The target is the Halobacterial output domain-containing protein from Haloterrigena.

Target sequence: MLEQRMSNTSRSIETAVSTKLVQRVAAVTDQTVTELPPLYETIDPEALDAVIDSAATDESSLKVQFTYSGCQISVSGAGAVRIERDGC

Starting nanobody (VHH), numbered sequentially rather than by an antibody scheme: EVQLVESGGGLVQPGGSLTLSCAASGSVFLISITAWYRQAPGKKRELVAGIWSGGAILYMDSVKGRFTISRDNAKNSVYLQMNSLRAEDTAVYYCAAFLFGSGRPDYWGQGTLVTVSS

The predicted pose of the binder on its target:
Amino acid sequence: MLEQRMSNTSRSIETAVSTKLVQRVAAVTDQTVTELPPLYETIDPEALDAVIDSAATDESSLKVQFTYSGCQISVSGAGAVRIERDGC
Amino acid sequence: EVQLVESGGGLVQPGGSLTLSCAASGSVFLISITAWYRQAPGKKRELVAGIWSGGAILYMDSVKGRFTISRDNAKNSVYLQMNSLRAEDTAVYYCAAFLFGSGRPDYWGQGTLVTVSS
């Protein structure tokens, strides 16, 4: 079963911040994920995931802010993704 | 291969300002994030601010509003403007570079000491 094997061998499928961010932007803009520009053209998704994962482990208070697909995005060190409604 | 050289550290009074510079050379096109870390005596090294090649910016909450990170692509340099300095900002500040596809800093500078003291 895919979910079980991904849980046993990789954590990336279980809600990496970069994945949640793309899904949230797609939902807010009423688009499919494939209609959005590739995230890596805006921000390196592996580096974003690693920085947030490290911050969550250390309980560090930080925020990453950027624009993606016309939306203003803020990601907290705890992994919360916020999309400014006025920024889309 | 990337080389990072920091400058701008020194002794400053509380409430004062300093600008740190990080000049990158070598394969700079491979850099995904340039970041500033700091390490105070007896503390672990902590991420202070970062800037992605695409312009995304990160700050730790305790420095937001007092520190500003910026980049000059023509000079391959990243700057940290530090205002309203406090005693707790005393640390060795390190420039670090993440390469694309990496989850952690791949290169570090030598560090520059910032001392905030009367």

All structures and binding effects here are model predictions, and experiments might show something different.

The first mutant carries L99D, in CDR3, and computed binding goes down sharply. Binder Leu99 has no steady contact with the target, yet with Asp99 the nanobody no longer finds a reliable bound position. Direct contacts do not explain this; the leucine may support a loop shape that a charged side chain upsets. The starting design remains the reference, the best design so far and the base for the next edit.

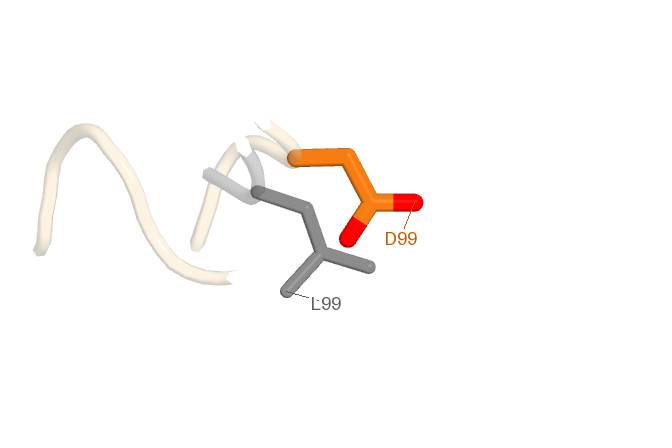
Close-up of L99D, with the old side chain gray and the new one orange; target residues, blue in these views, are too distant to appear here. Throughout, dashed lines are the polar contacts of just the one model drawn; the discussion ignores those that don't recur across predictions.

L58D, in CDR2, is predicted to bind far worse. Binder Leu58 rests against Leu62 and Val64 on a target strand, whereas the Asp58 mutant cannot be placed on the target with confidence. Burying a carboxylate against two aliphatic side chains would cost it its water with no partner in return, a likely reason for the drop.

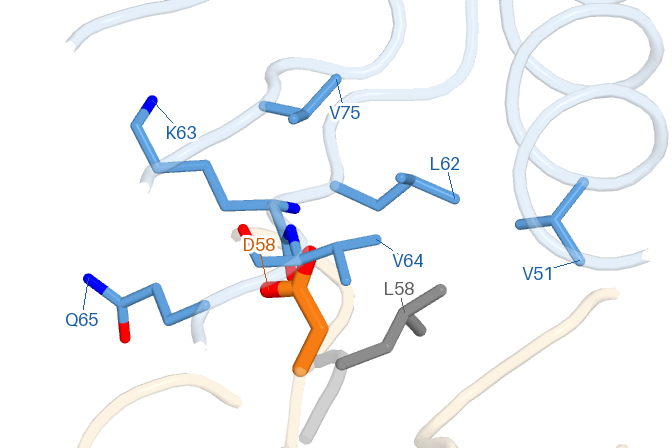
L58D laid onto the reference pose, with target Val51, Leu62, Lys63, Val64, Gln65 and Val75.

With G101A, in CDR3, computed binding goes down. The backbone of binder Gly101 hydrogen-bonds to target Asp44, and Ala101 keeps that bond, so the contact itself does not account for the loss. Glycine allows backbone angles and close approaches that other residues find costly, and even a methyl group may strain this part of the loop.

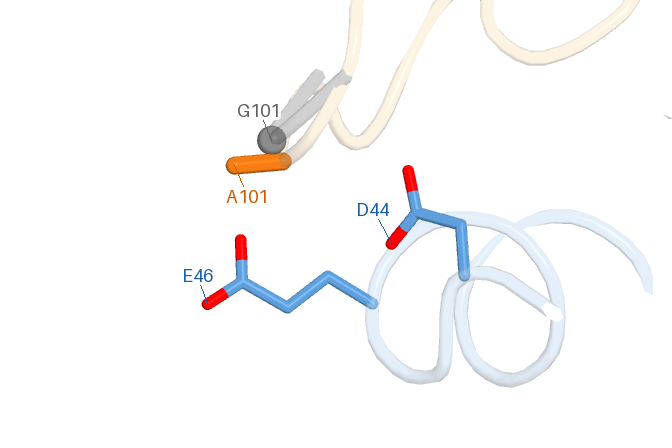
G101A beside target Asp44 and Glu46.

G101N puts an amide at the same position, and the mutant is predicted to bind far worse. Where glycine supplies a backbone bond to target Asp44, asparagine leaves no trustworthy model of the complex. Its ability to form hydrogen bonds apparently does not make up for the added bulk or reduced flexibility. The binder keeps Gly101.

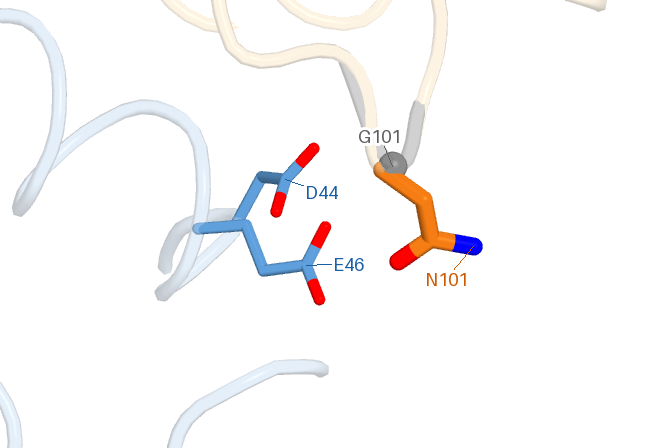
G101N superimposed on the reference pose, near target Asp44 and Glu46.

Computed binding falls steeply with L58W. The leucine's fit against target Leu62 and Val64 gives way to a complex with no well-defined arrangement. Tryptophan is hydrophobic, so its failure alongside aspartate suggests that this site selects for size and shape as well as nonpolar character.

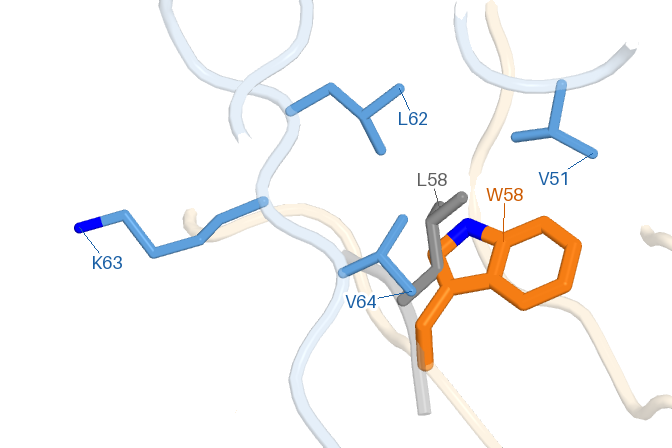
L58W among target Val51, Leu62, Lys63 and Val64.

The next mutant, I57F in CDR2, is predicted to bind better. Binder Ile57 pairs with target Gln65 through a backbone-to-backbone hydrogen bond. Phe57 preserves the bond and also lies against Gln65, while neighbouring binder Leu58 loses touch with target Leu62. The gain could come from the added contact or from replacing a side chain that branches right next to the backbone; this comparison cannot separate the two. I57F enters the reference.

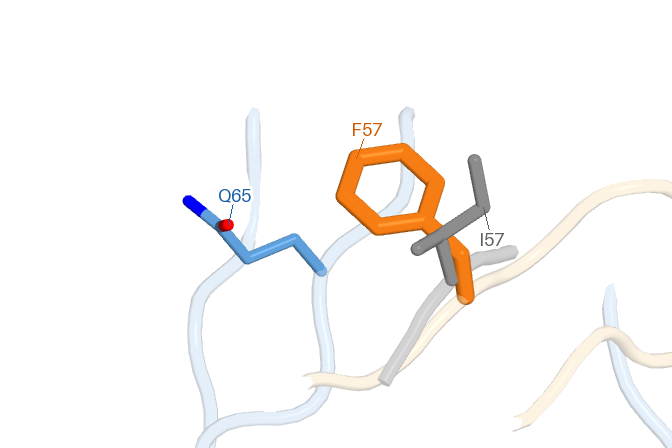
I57F next to target Gln65.

Y59Q, two residues further along CDR2, lowers computed binding. Both Tyr59 and Gln59 make a main-chain hydrogen bond with target Lys63, but the mutant loses a separate bond from binder Lys64 to target Gln65. The aromatic ring may help organize this stretch of the nanobody in a way that a flexible amide does not.

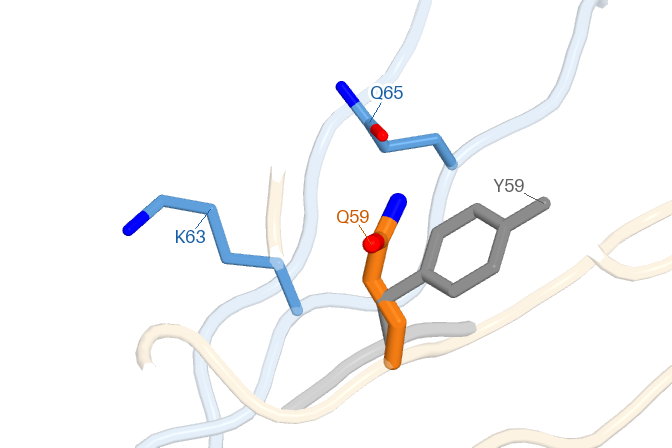
Y59Q with target Lys63 and Gln65.

A56G leaves computed binding about the same. In CDR2, binder Ala56 nestles against target Ile43 and Phe66, while Gly56 only grazes target Gln65 and Phe66. The contact of binder Trp52 with target Val51 also disappears, as does the salt bridge from binder Asp61 to target Lys63. These losses would suggest a penalty, so the contacts do not explain the level result. The reference keeps Ala56.

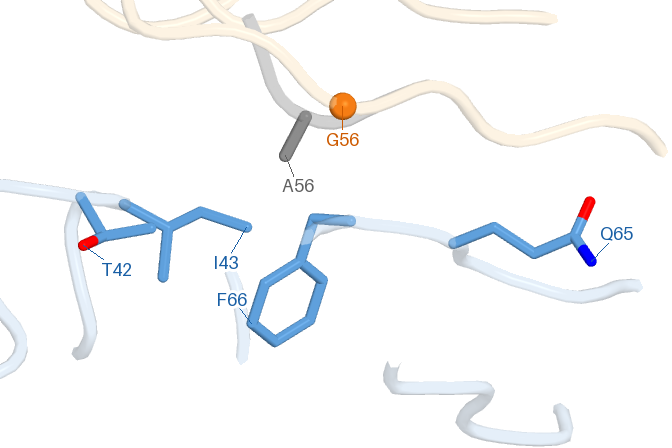
A56G near target Thr42, Ile43, Gln65 and Phe66.

The L58F mutant is predicted to bind much worse. In the current reference, binder Leu58 leans on target Val64; with phenylalanine, the nanobody's placement becomes uncertain. A flat, rigid ring probably fits poorly where the smaller leucine sits, between two binder residues that hold the target strand by its backbone.

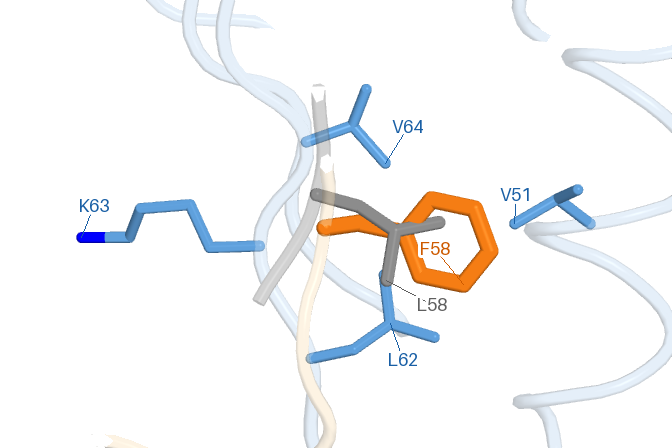
L58F with target Val51, Leu62, Lys63 and Val64.

Y59D sends computed binding far down. The backbone bond from position 59 to target Lys63 survives, and binder Met60 gains a contact with target Leu62. However, binder Asp61 loses its salt bridge to target Lys63, and binder Lys64 its hydrogen bond to target Gln65. Both replacements of Tyr59 thus disturb nearby polar contacts, consistent with a supporting role for the ring. A second negative charge close to binder Asp61 may make aspartate the more damaging one.

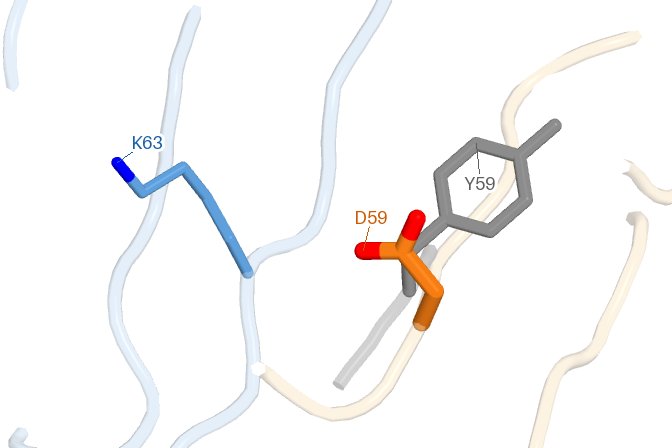
Y59D beside target Lys63.

With F98W, in CDR3, computed binding goes up. Binder Phe98 touches Val51 on a target helix, and Trp98 reaches both Val51 and the adjacent Ala50. Small nonpolar side chains leave room on a helix face for a broad ring, and the indole plausibly covers this surface more fully. The reference now carries I57F/F98W.

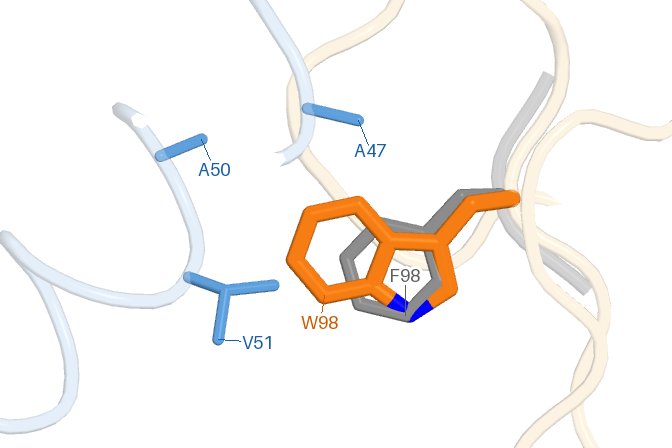
F98W against target Ala47, Ala50 and Val51.

S32Y, in CDR1, is predicted to bind far worse. Binder Ser32 hydrogen-bonds to Asp44 in a target loop, and the Tyr32 mutant has no dependable docked structure. Tyrosine also has a hydroxyl, but holds it at the far end of a large ring, probably out of position for the bond that serine makes at short range.

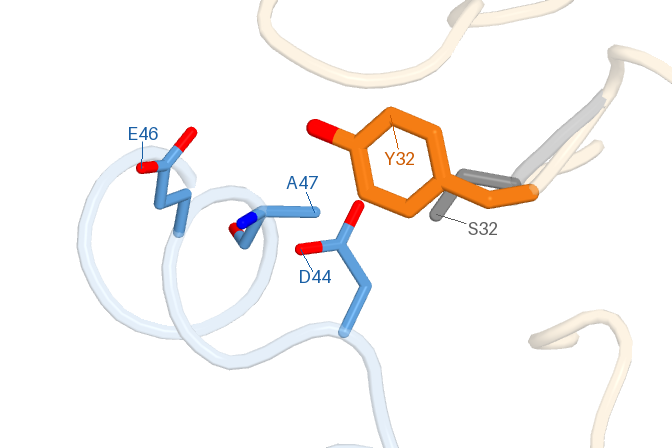
S32Y laid onto the reference pose, with target Asp44, Glu46 and Ala47.

L58F is now made on the reference containing Trp98, and computed binding drops a long way. This time there is a modelled interface to inspect: binder Phe58 meets target Val51, Leu62 and Val64, where leucine meets only Val64, while binder Phe57 stops resting on target Gln65. Touching more residues need not mean fitting better. The ring may wedge into the interface and shift the neighbouring strand, and Leu58 stays in the binder.

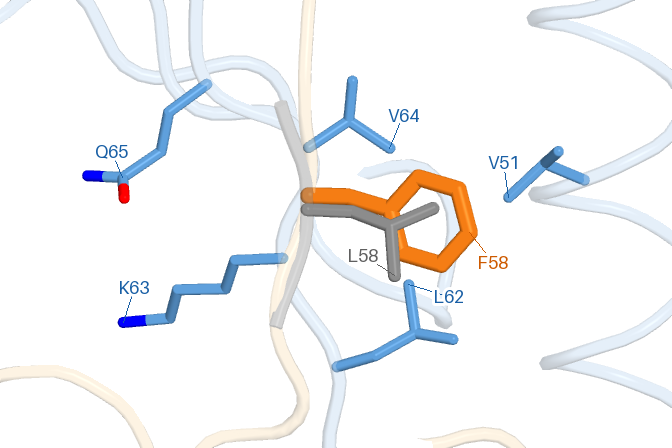
L58F surrounded by target Val51, Leu62, Lys63, Val64 and Gln65.

G101A, repeated on the I57F/F98W reference, is predicted to bind far worse. Here binder Gly101 only brushes target Asp44 and Glu46, yet alanine leaves the binding mode unresolved. The penalty exceeds that of the same edit in the starting design, so its size depends on the surrounding sequence. With so little direct contact at stake, glycine's value seems to lie in its compactness or the loop shape it permits.

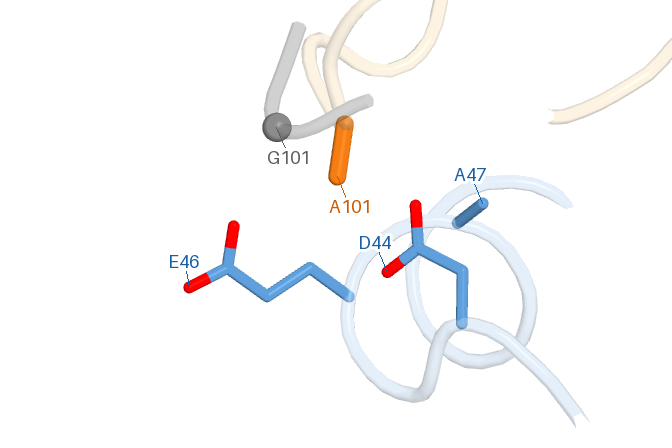
G101A superimposed on the reference pose, near target Asp44, Glu46 and Ala47.

Computed binding rises with I33L, in CDR1. Both isomers sit against target Ala47, and the differences appear elsewhere. Binder Leu47 gains contact with target Val51, binder Trp52 with target Asp44, and binder Leu58 with target Leu62. Meanwhile Trp52 leaves target Val51, and the salt bridge between binder Asp61 and target Lys63 is lost. Moving the side chain's branch one carbon outward may let the surrounding surfaces settle together more closely. The reference becomes I33L/I57F/F98W.

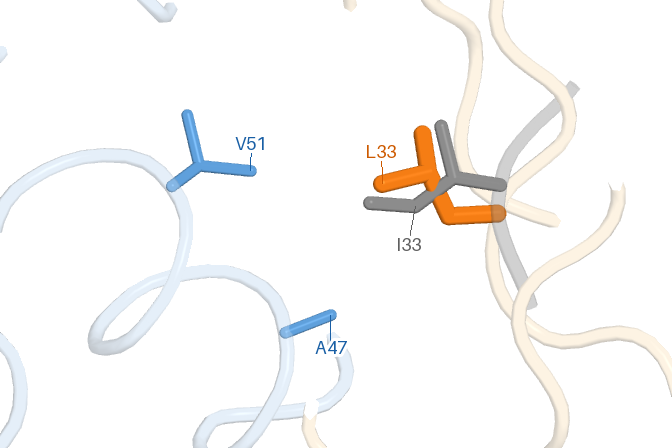
I33L with target Ala47 and Val51.

F57Q is predicted to bind about as well as the reference. Binder Gln57 retains the backbone bond with target Gln65 but gives up the ring's packing there, and the salt bridge from binder Asp61 to target Lys63 returns. An aromatic side chain therefore appears dispensable, either because its contact is worth little or because the salt bridge compensates. With no clear gain, Phe57 is retained.

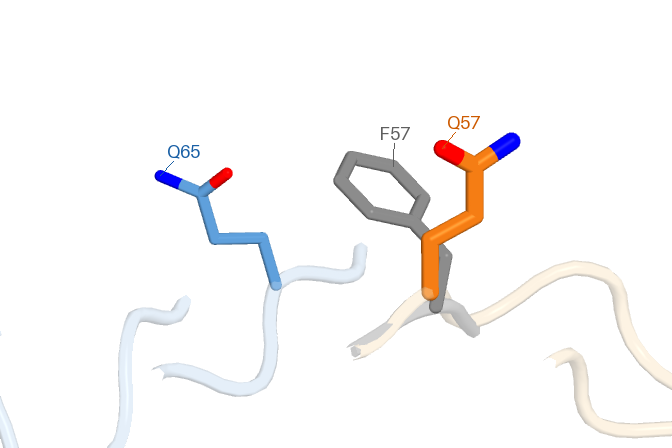
F57Q next to target Gln65.

For S32F, computed binding goes down heavily. Binder Ser32 both touches and hydrogen-bonds to target Asp44, while Phe32 only touches it. Binder Trp52 also loses its contacts with target Asp44, Ala47 and Leu48. The ring likely does harm in two ways, depriving a carboxylate of a polar partner and propping the surfaces apart around the tryptophan.

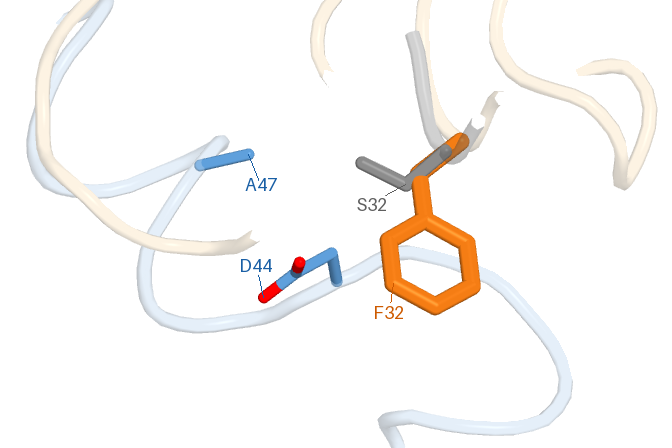
S32F beside target Asp44 and Ala47.

The S32I mutant is predicted to bind worse. Binder Ile32 lies against target Asp44 and Ala47 but lacks serine's hydrogen bond. Elsewhere, binder Leu47 moves from target Val51 to Leu62, binder Trp52 trades target Asp44 for Val51, binder Leu58 loses target Leu62, and binder Asp61 regains its salt bridge to target Lys63. The loss is smaller than with either aromatic residue, which suggests that removing the bond has a cost and greater bulk adds to it.

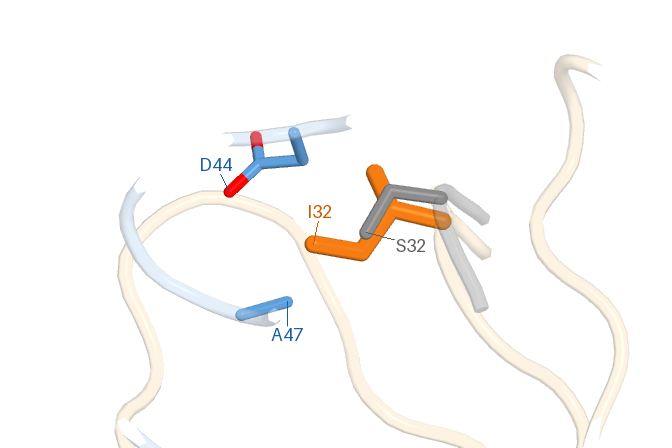
S32I with target Asp44 and Ala47.

F57M leaves computed binding essentially unchanged. Binder Met57 holds the backbone bond to target Gln65 without phenylalanine's additional packing. Phenylalanine, glutamine and methionine perform alike despite their different chemistry, and all lack isoleucine's branch at the beta carbon. The earlier gain at this position may therefore owe more to removing isoleucine than to adding a ring. The reference keeps Phe57.

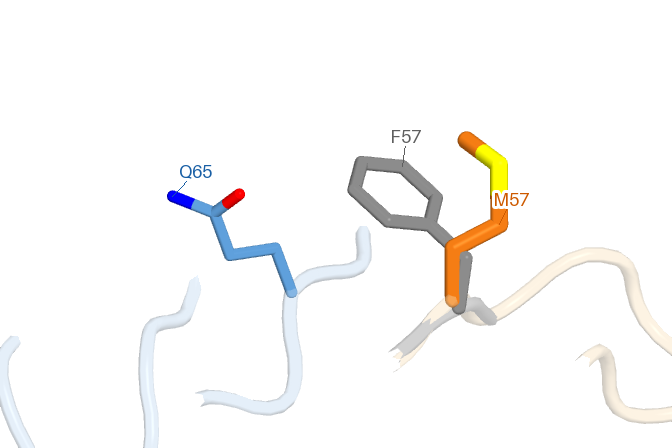
F57M alongside target Gln65.

The best design overall is I33L/I57F/F98W. It is predicted to bind far better than the starting nanobody, and its interface is modelled with confidence.

Final sequence: EVQLVESGGGLVQPGGSLTLSCAASGSVFLISLTAWYRQAPGKKRELVAGIWSGGAFLYMDSVKGRFTISRDNAKNSVYLQMNSLRAEDTAVYYCAAWLFGSGRPDYWGQGTLVTVSS

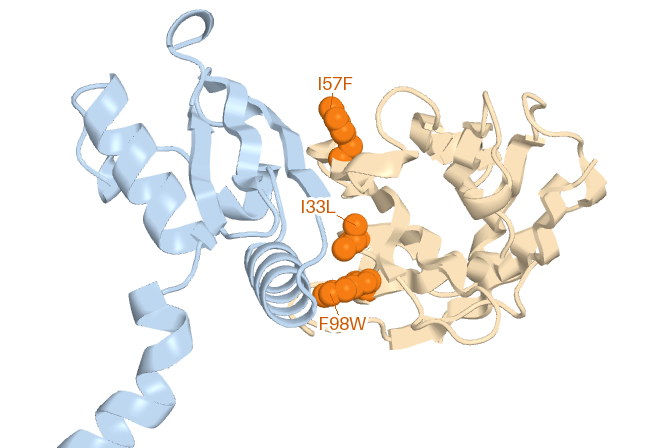
The whole final complex, with the target pale blue, the binder pale orange and the side chains changed by I33L/I57F/F98W as orange spheres.

The predictions favor a binder that pairs with the target's strand and covers the nonpolar surface beside it. Binder residues 57, 59 and 61 make backbone hydrogen bonds with target Gln65, Lys63 and Ser61, respectively. Their side chains still matter: position 57 accepts phenylalanine, glutamine or methionine and does less well with isoleucine, while position 59 prefers tyrosine to glutamine and especially to aspartate. Between them, position 58 calls for leucine against target Leu62 and Val64, with aspartate and both aromatic replacements strongly disfavored.

Binder Trp52 spans target Ile43, Asp44, Ala47, Leu48 and Val64. From the binder's framework, Leu47 touches target Val51, Lys44 forms a salt bridge with target Asp58, and Lys64 hydrogen-bonds to target Gln65. None of these binder positions is varied, so their preferences remain open. Position 56, near target Ile43 and Phe66, tolerates alanine or glycine. Over the target helix bearing Ala47, Ala50 and Val51, the predictions favor tryptophan at binder position 98 and leucine at 33.

Around target Asp44, where binder Phe100 also rests, the favored residues at 32 and 101 are small: serine for its short-range hydrogen bond and glycine, probably for its close backbone approach. The changes to avoid for predicted binding are added bulk at either of those positions, a large ring at 58, and aspartate at 58, 59 or 99, even though binder Leu99 makes no steady contact with the target.